# Fitting a minibinder to a DUF3558 surface

Burying a greasy surface releases ordered water, but burying a polar group costs energy unless it finds a new partner. The site on this target, a DUF3558 domain-containing protein from Rhodanobacteraceae, poses both problems: a methionine-bearing helix lies beside strands that mix aromatic rings with hydroxyls and charges. All structures and outcomes here are computed, so every statement about binding is a prediction.

Target sequence: MNTRHPGTFCLASLLSCAAALSSTARADTDACTVLTQAQVGAATGVPVSAGKHVTPTFVKTCTWTASGSSDVKFVTLYLQTAAAYDGGKQMAREMAAAGATMTPAAVGDDGYYFVAGSQVGLLVKKGDISFKVTVYATLPVARKEAMELTLAQAALAKL

Starting binder sequence: EELEDLSEEEKKLVKPIIDFFFWFFDLDPDEKEFKKKIIRAVRRAIRENPGNKVGVKAQVLAILTPPANEETILEILLEARQ

Each trial edits the baseline, the best design so far, which is initially this 82-residue minibinder.

## The methionine patch and the loop after helix 1

Trial 1 gives the binder leucine in place of Phe21 and phenylalanine in place of Leu61, and predicted affinity decreases sharply. In the baseline, Phe21 on helix 1 and Leu61 on helix 3 both touch target Met95. Leu21 makes no lasting contact, while Phe61 keeps Met95 but gives up target Met91 and Glu94. Both edits remain hydrophobic, which suggests that shape matters here. Neither is kept.

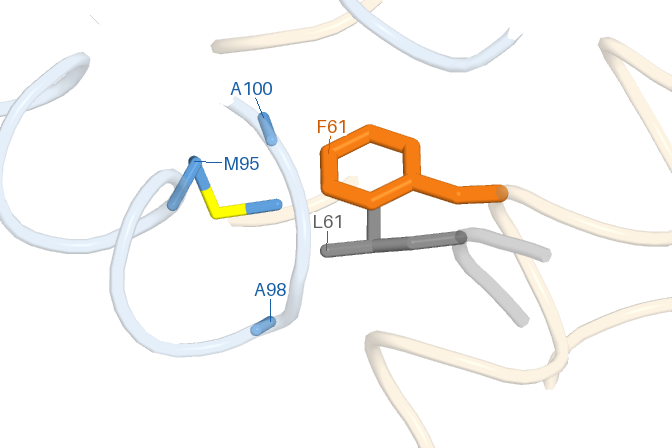
Phenylalanine in place of Leu61 near target Met95, Ala98 and Ala100, with the old binder overlaid on the new pose; the old side chain is gray, the new one orange and target residues blue. These views use one predicted model apiece and draw its polar contacts as dashes; the text counts only contacts that most of the models share.

Trial 2, with phenylalanine in place of binder Leu27 and glycine in place of Ala80, is strongly disfavored by the calculation. Before and after, these positions only graze target Tyr78 and Val54, respectively. Binder Asp28 shifts from target Val54 to Phe58, and binder Arg81 stops packing against target Thr63. These small changes hardly explain the result, though a flexible glycine might loosen helix 4. The baseline stands.

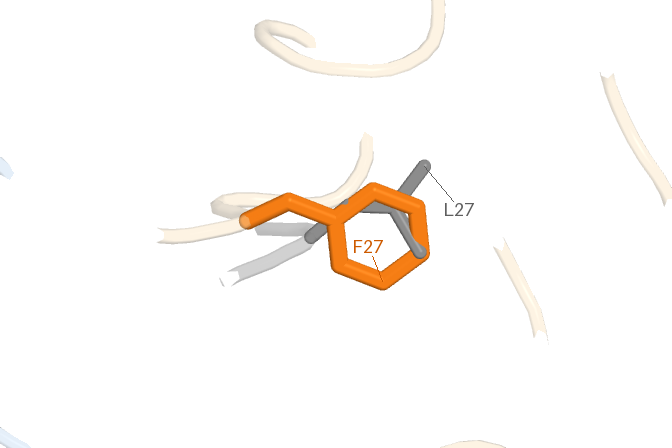
Phenylalanine in place of Leu27, with no target residue near enough to draw.

In trial 3 the binder receives tyrosine in place of Phe24 and arginine in place of Lys57. Predicted affinity decreases steeply. Tyr24 retains the old ring's contact with target Phe114 and adds hydrogen bonds to the backbone of target Phe114 and Gln119. Arg57 preserves the salt bridge to target Glu94 but leaves Met91, and binder Leu77 loses target Phe74. The new bonds may not repay the cost of stripping water from a hydroxyl, but either edit could be responsible. Both are dropped.

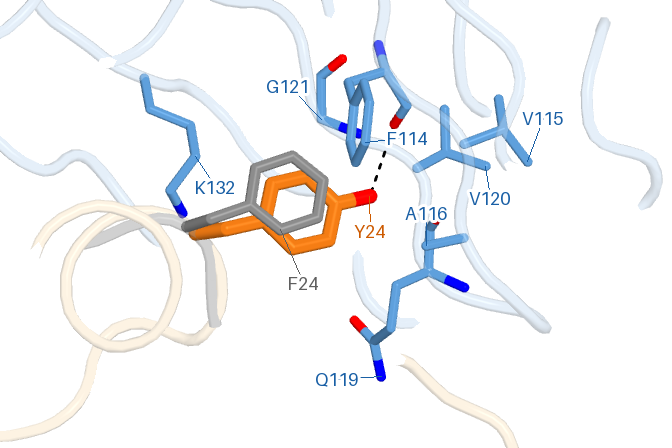
Tyrosine in place of Phe24 among target residues including Phe114, Gln119 and Lys132.

## Across the target's strands

Trial 4 puts alanine in place of Leu77 and glutamine in place of Arg81 on binder helix 4, and predicted affinity decreases greatly. Leu77 spans target Phe74 and Tyr136, whereas alanine reaches only Tyr136. Gln81 keeps the arginine's hydrogen bond to target Thr63 and its contact with Phe74, but loses target Val54. The shorter side chains probably cover this surface less well, and the pair is discarded.

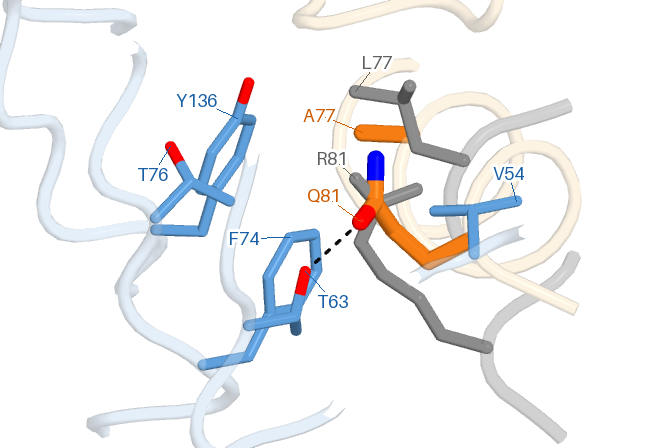
Glutamine in place of Arg81 and alanine in place of Leu77, with target Val54, Thr63, Phe74 and Tyr136.

Trial 5 tests glutamine in place of binder Asp26, an edit heavily disfavored by the calculation. From the loop after helix 1, the aspartate hydrogen-bonds to target Thr76 and Tyr136 and forms a salt bridge with target Lys132. Glutamine keeps the Thr76 bond and reaches target Tyr78 and the Lys132 backbone, but loses both Tyr136 and the salt bridge. This single edit suggests that a short, charged carboxylate suits the spot better than a longer, neutral amide. Asp26 stays.

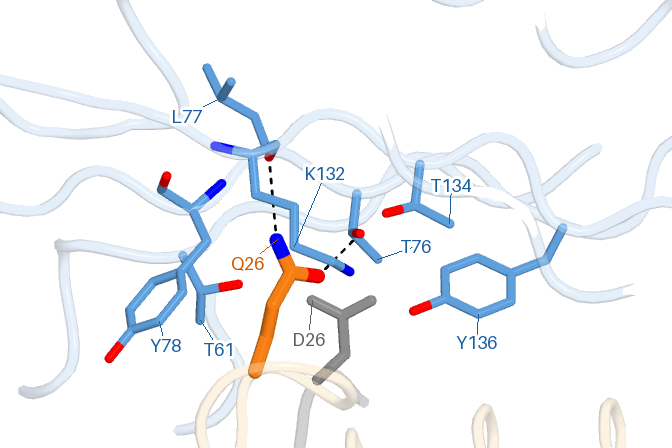
Glutamine in place of Asp26 beside target Thr76, Tyr78, Lys132 and Tyr136.

For trial 6, the binder takes serine in place of Asp30 and glutamate in place of Leu61. Predicted affinity decreases markedly, and the variant has no reliable pose. Baseline Asp30 only brushes target Thr55, while Leu61 rests on target Met91, Glu94 and Met95. An acid among methionines and beside another acid is a plausible cause, though the edits are not separated. Neither carries forward.

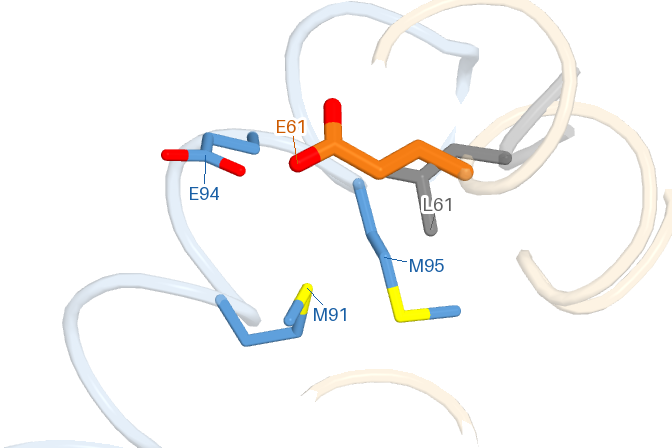
Glutamate in place of Leu61 near target Met91, Glu94 and Met95, with the variant overlaid on the earlier pose.

Trial 7 combines aspartate in place of binder Trp23 with tyrosine in place of Phe25, and the calculation strongly disfavors it. In the baseline, Trp23 lies against target residues including Tyr78, Gln80 and Leu123, and Phe25 touches target Gln119. Both edits make helix 1 more polar, but the variant's placement is too uncertain to reveal new contacts or assign blame. The baseline is unchanged.

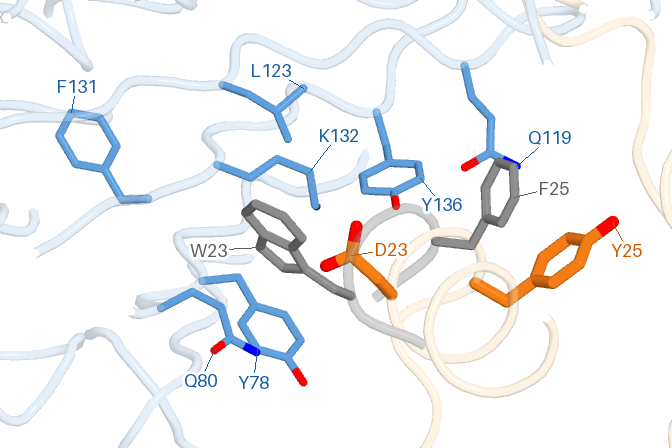
Aspartate in place of Trp23 and tyrosine in place of Phe25, overlaid on the earlier pose near target Tyr78, Gln80, Gln119 and Lys132.

With leucine in place of binder Phe25 and tyrosine in place of Asp26, trial 8 brings a large decrease in predicted affinity. Again no trustworthy pose emerges. The edits remove the ring that meets target Gln119 and the charge that pairs with target Lys132. Losing that charge would fit trial 5, although Leu25 may also contribute. Both are set aside.

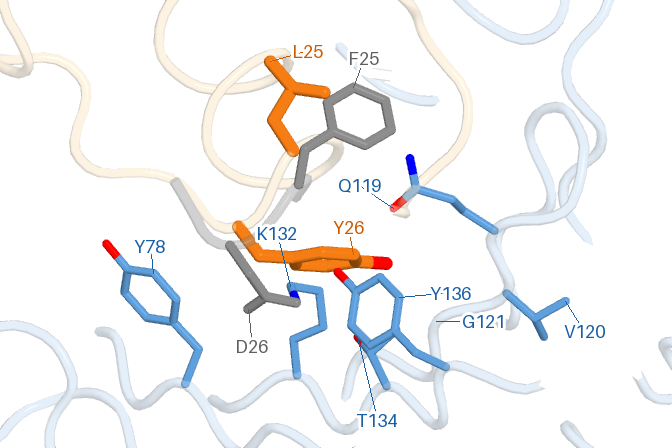
Tyrosine in place of Asp26 and leucine in place of Phe25, overlaid on the earlier pose near target Gln119, Lys132 and Tyr136.

Trial 9 introduces valine in place of binder Leu77 and tyrosine in place of Arg81. Predicted affinity decreases sharply. Val77 holds neither target Phe74 nor Tyr136, and Tyr81 trades target Val54, Thr63 and Phe74 for Thr55. Together with trial 4, this suggests that helix 4 needs side chains able to reach and cover the strands. The original pair remains.

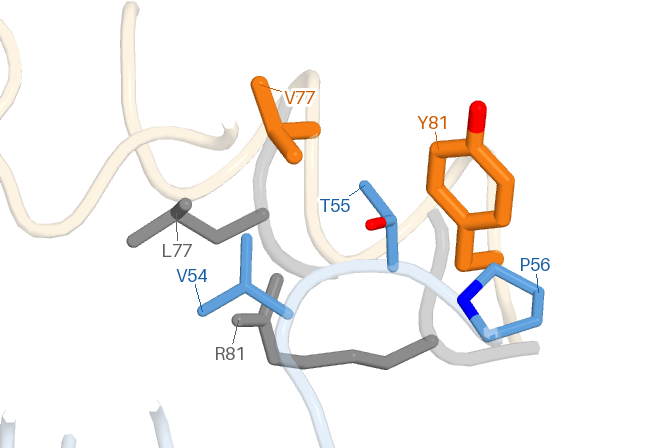
Tyrosine in place of Arg81 and valine in place of Leu77 near target Val54, Thr55 and Pro56, with the old binder overlaid on the new pose.

## The rim and the face of helix 1

Trial 10 places asparagine in place of binder Asp30, leaving predicted affinity about the same. The faint contact with target Thr55 disappears. Elsewhere, binder Phe21 loses target Met95, and binder Trp23 shifts from target Tyr78 and Lys132 toward Gly88, Met91 and Ala92. The charge at position 30 appears to matter little in this baseline, and the edit is not adopted.

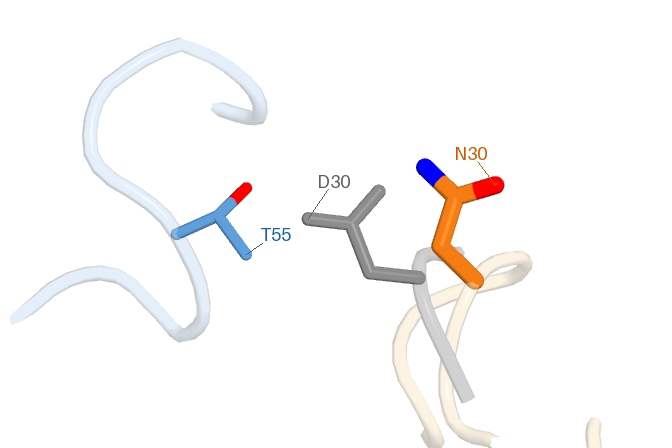
Asparagine in place of Asp30 beside target Thr55.

In trial 11, lysine in place of binder Val54 is favored by the calculation. The valine, on helix 3, has no consistent target contact. Lysine reaches target Ala98 and hydrogen-bonds to the backbone of target Ala97, while binder Asp30 gains a hydrogen bond to target Thr55. Carbonyls at the end of a helix often lack partners, so a long side chain tipped with a positive donor plausibly suits this edge. Lys54 joins the baseline.

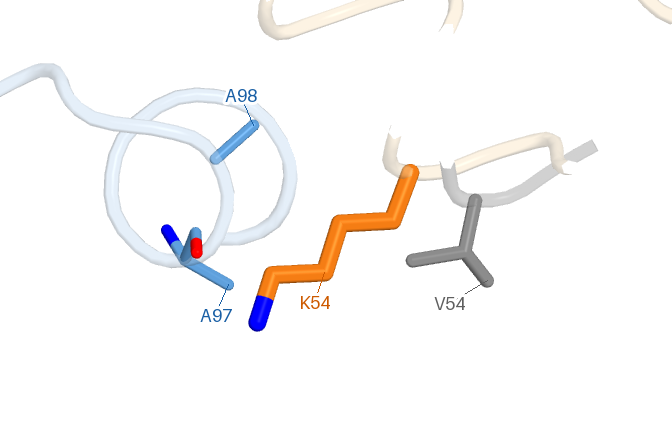
Lysine in place of binder Val54 near target Ala97 and Ala98, with the old binder overlaid on the new pose.

Trial 12 tries aspartate in place of binder Trp23 on its own, and predicted affinity is essentially unchanged. Aspartate gives up the ring's packing against target Leu123 and Lys132 but adds a hydrogen bond to target Tyr78. Bonds to target Gln80 and, through the binder's backbone, to Lys132 persist, and binder Ile17 gains target Met91. Polar pairing seems to offset the lost bulk, so the aspartate alone may not explain trial 7, which used an earlier baseline. Trp23 stays for now.

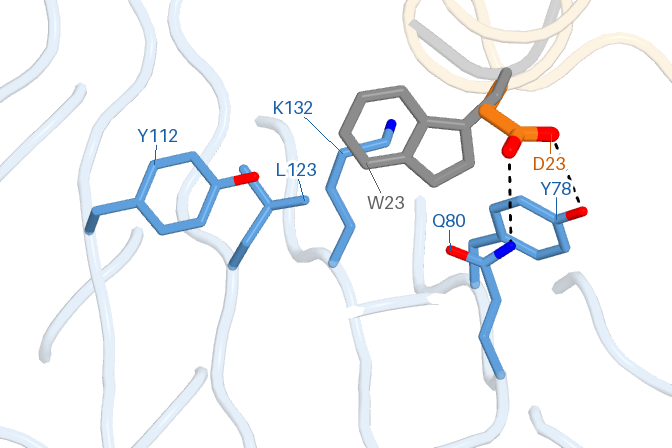
Aspartate in place of Trp23 among target Tyr78, Gln80, Leu123 and Lys132.

Trial 13 pairs arginine in place of binder Pro16 with aspartate in place of Trp23. Predicted affinity increases. Proline only skims target Met91, whereas arginine lies against it and forms a salt bridge with target Glu94. Asp23 makes the same contacts as in trial 12. Since it changes little alone, the gain probably comes from Arg16, alone or in combination; replacing proline may also steady helix 1. Both edits enter the baseline.

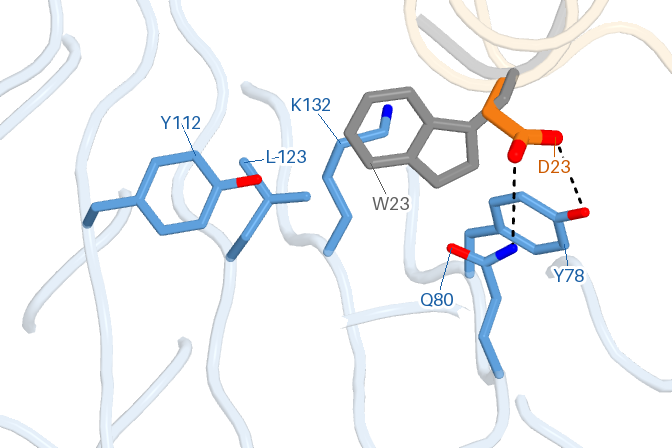
Aspartate in place of Trp23, one of this trial's two edits, with target Tyr78, Gln80, Leu123 and Lys132.

## Exposed rings and charged partners

Trial 14 installs glutamate in place of binder Pro29 and glutamate in place of Leu78, a combination strongly disfavored by the calculation. Glu29 loses the proline's contact with target Phe58. Glu78 still touches target Phe74, but neighboring binder Leu77 no longer does, and binder Phe25 and Leu74 also lose contacts. Carboxylates are probably poor covers for these nonpolar rings, though each edit's share is unknown. Neither is retained.

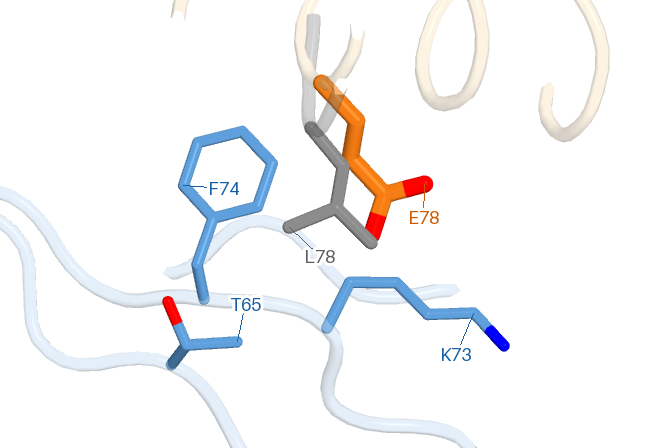
Glutamate in place of Leu78 near target Thr65, Lys73 and Phe74.

Trial 15 uses tyrosine in place of binder Phe25, and predicted affinity decreases. Either ring rests on target Gln119, with a hydrogen bond from the binder's backbone to target Tyr136. Elsewhere, binder Glu71 loses target Thr138 and binder Asp28 gains target Phe58. The added hydroxyl shows no bonding partner, but the contacts offer no clear explanation. Phe25 is kept.

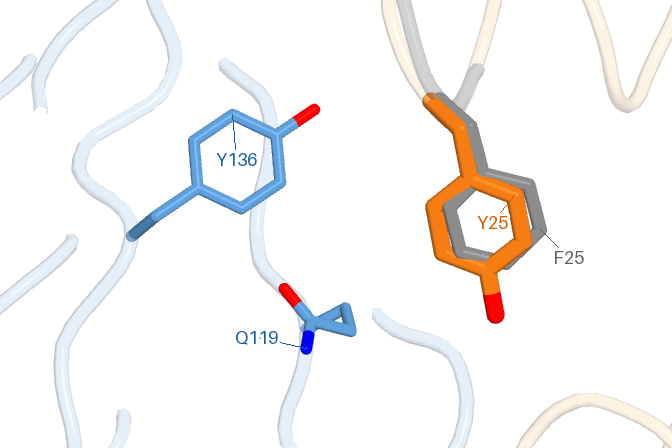
Tyrosine in place of Phe25 beside target Gln119 and Tyr136.

For trial 16, leucine in place of binder Lys57 makes little difference to predicted affinity. Leucine preserves the packing against target Glu94 and Met95 but cannot form the salt bridge. Binder Lys53 now pairs with Glu94, which may compensate, and binder Ile17 loses target Met95. The baseline keeps Lys57.

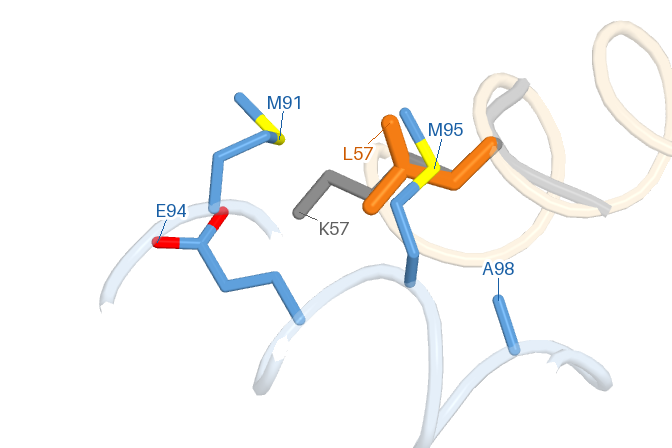
Leucine in place of Lys57 near target Met91, Glu94, Met95 and Ala98.

Trial 17 puts lysine in place of binder Glu70. Predicted affinity decreases steeply, and no dependable pose is found. In the current baseline, this helix 4 glutamate hydrogen-bonds to target Ser118, touches Thr138 and forms a salt bridge with target Lys144. Reversing the charge likely turns attraction into repulsion, so Glu70 remains.

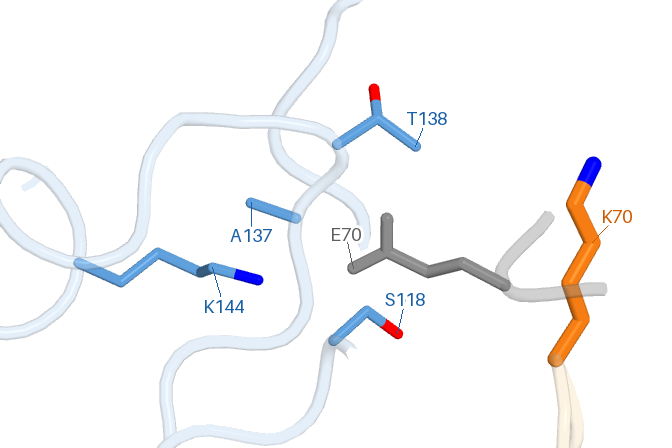
Lysine in place of Glu70 near target Ser118, Thr138 and Lys144.

## The whole interface

The best design overall comes from trial 13 and carries Arg16, Asp23 and Lys54. The calculation favors it over the start and models its interface with confidence.

Final binder sequence: EELEDLSEEEKKLVKRIIDFFFDFFDLDPDEKEFKKKIIRAVRRAIRENPGNKKGVKAQVLAILTPPANEETILEILLEARQ

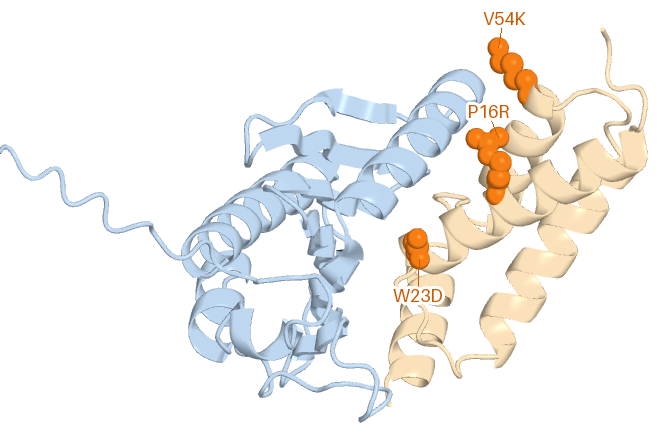
The final complex, with the target pale blue, the binder pale orange and side chains that differ from the start as orange spheres.

The predictions favor close-fitting nonpolar side chains over the target's greasy patches. Binder Phe20, Phe21 and Leu61 gather around target Met95, while binder Phe24 meets target Phe114 and binder Phe25 meets target Gln119. Binder Leu77, Leu78 and the long Arg81 cover target Phe74, and binder Pro29 covers target Phe58. Apart from Phe25, evidence for these positions comes from paired edits or modeled contacts alone.

Around those patches, the predictions favor matched polar groups: binder Asp26 against target Lys132, Thr76 and Tyr136; binder Glu70 against target Lys144; binder Arg16 against target Glu94; and binder Lys54 at the target's Ala97 backbone. There is latitude at binder position 23 (tryptophan or aspartate), 30 (aspartate or asparagine) and 57 (lysine or leucine), at least in the baselines tested.

The calculations argue against neutralizing binder Asp26, reversing the charge of Glu70 or adding a hydroxyl to Phe25. More tentatively, they disfavor shrinking the helix 4 side chains or placing acids against the target's methionines and phenylalanines.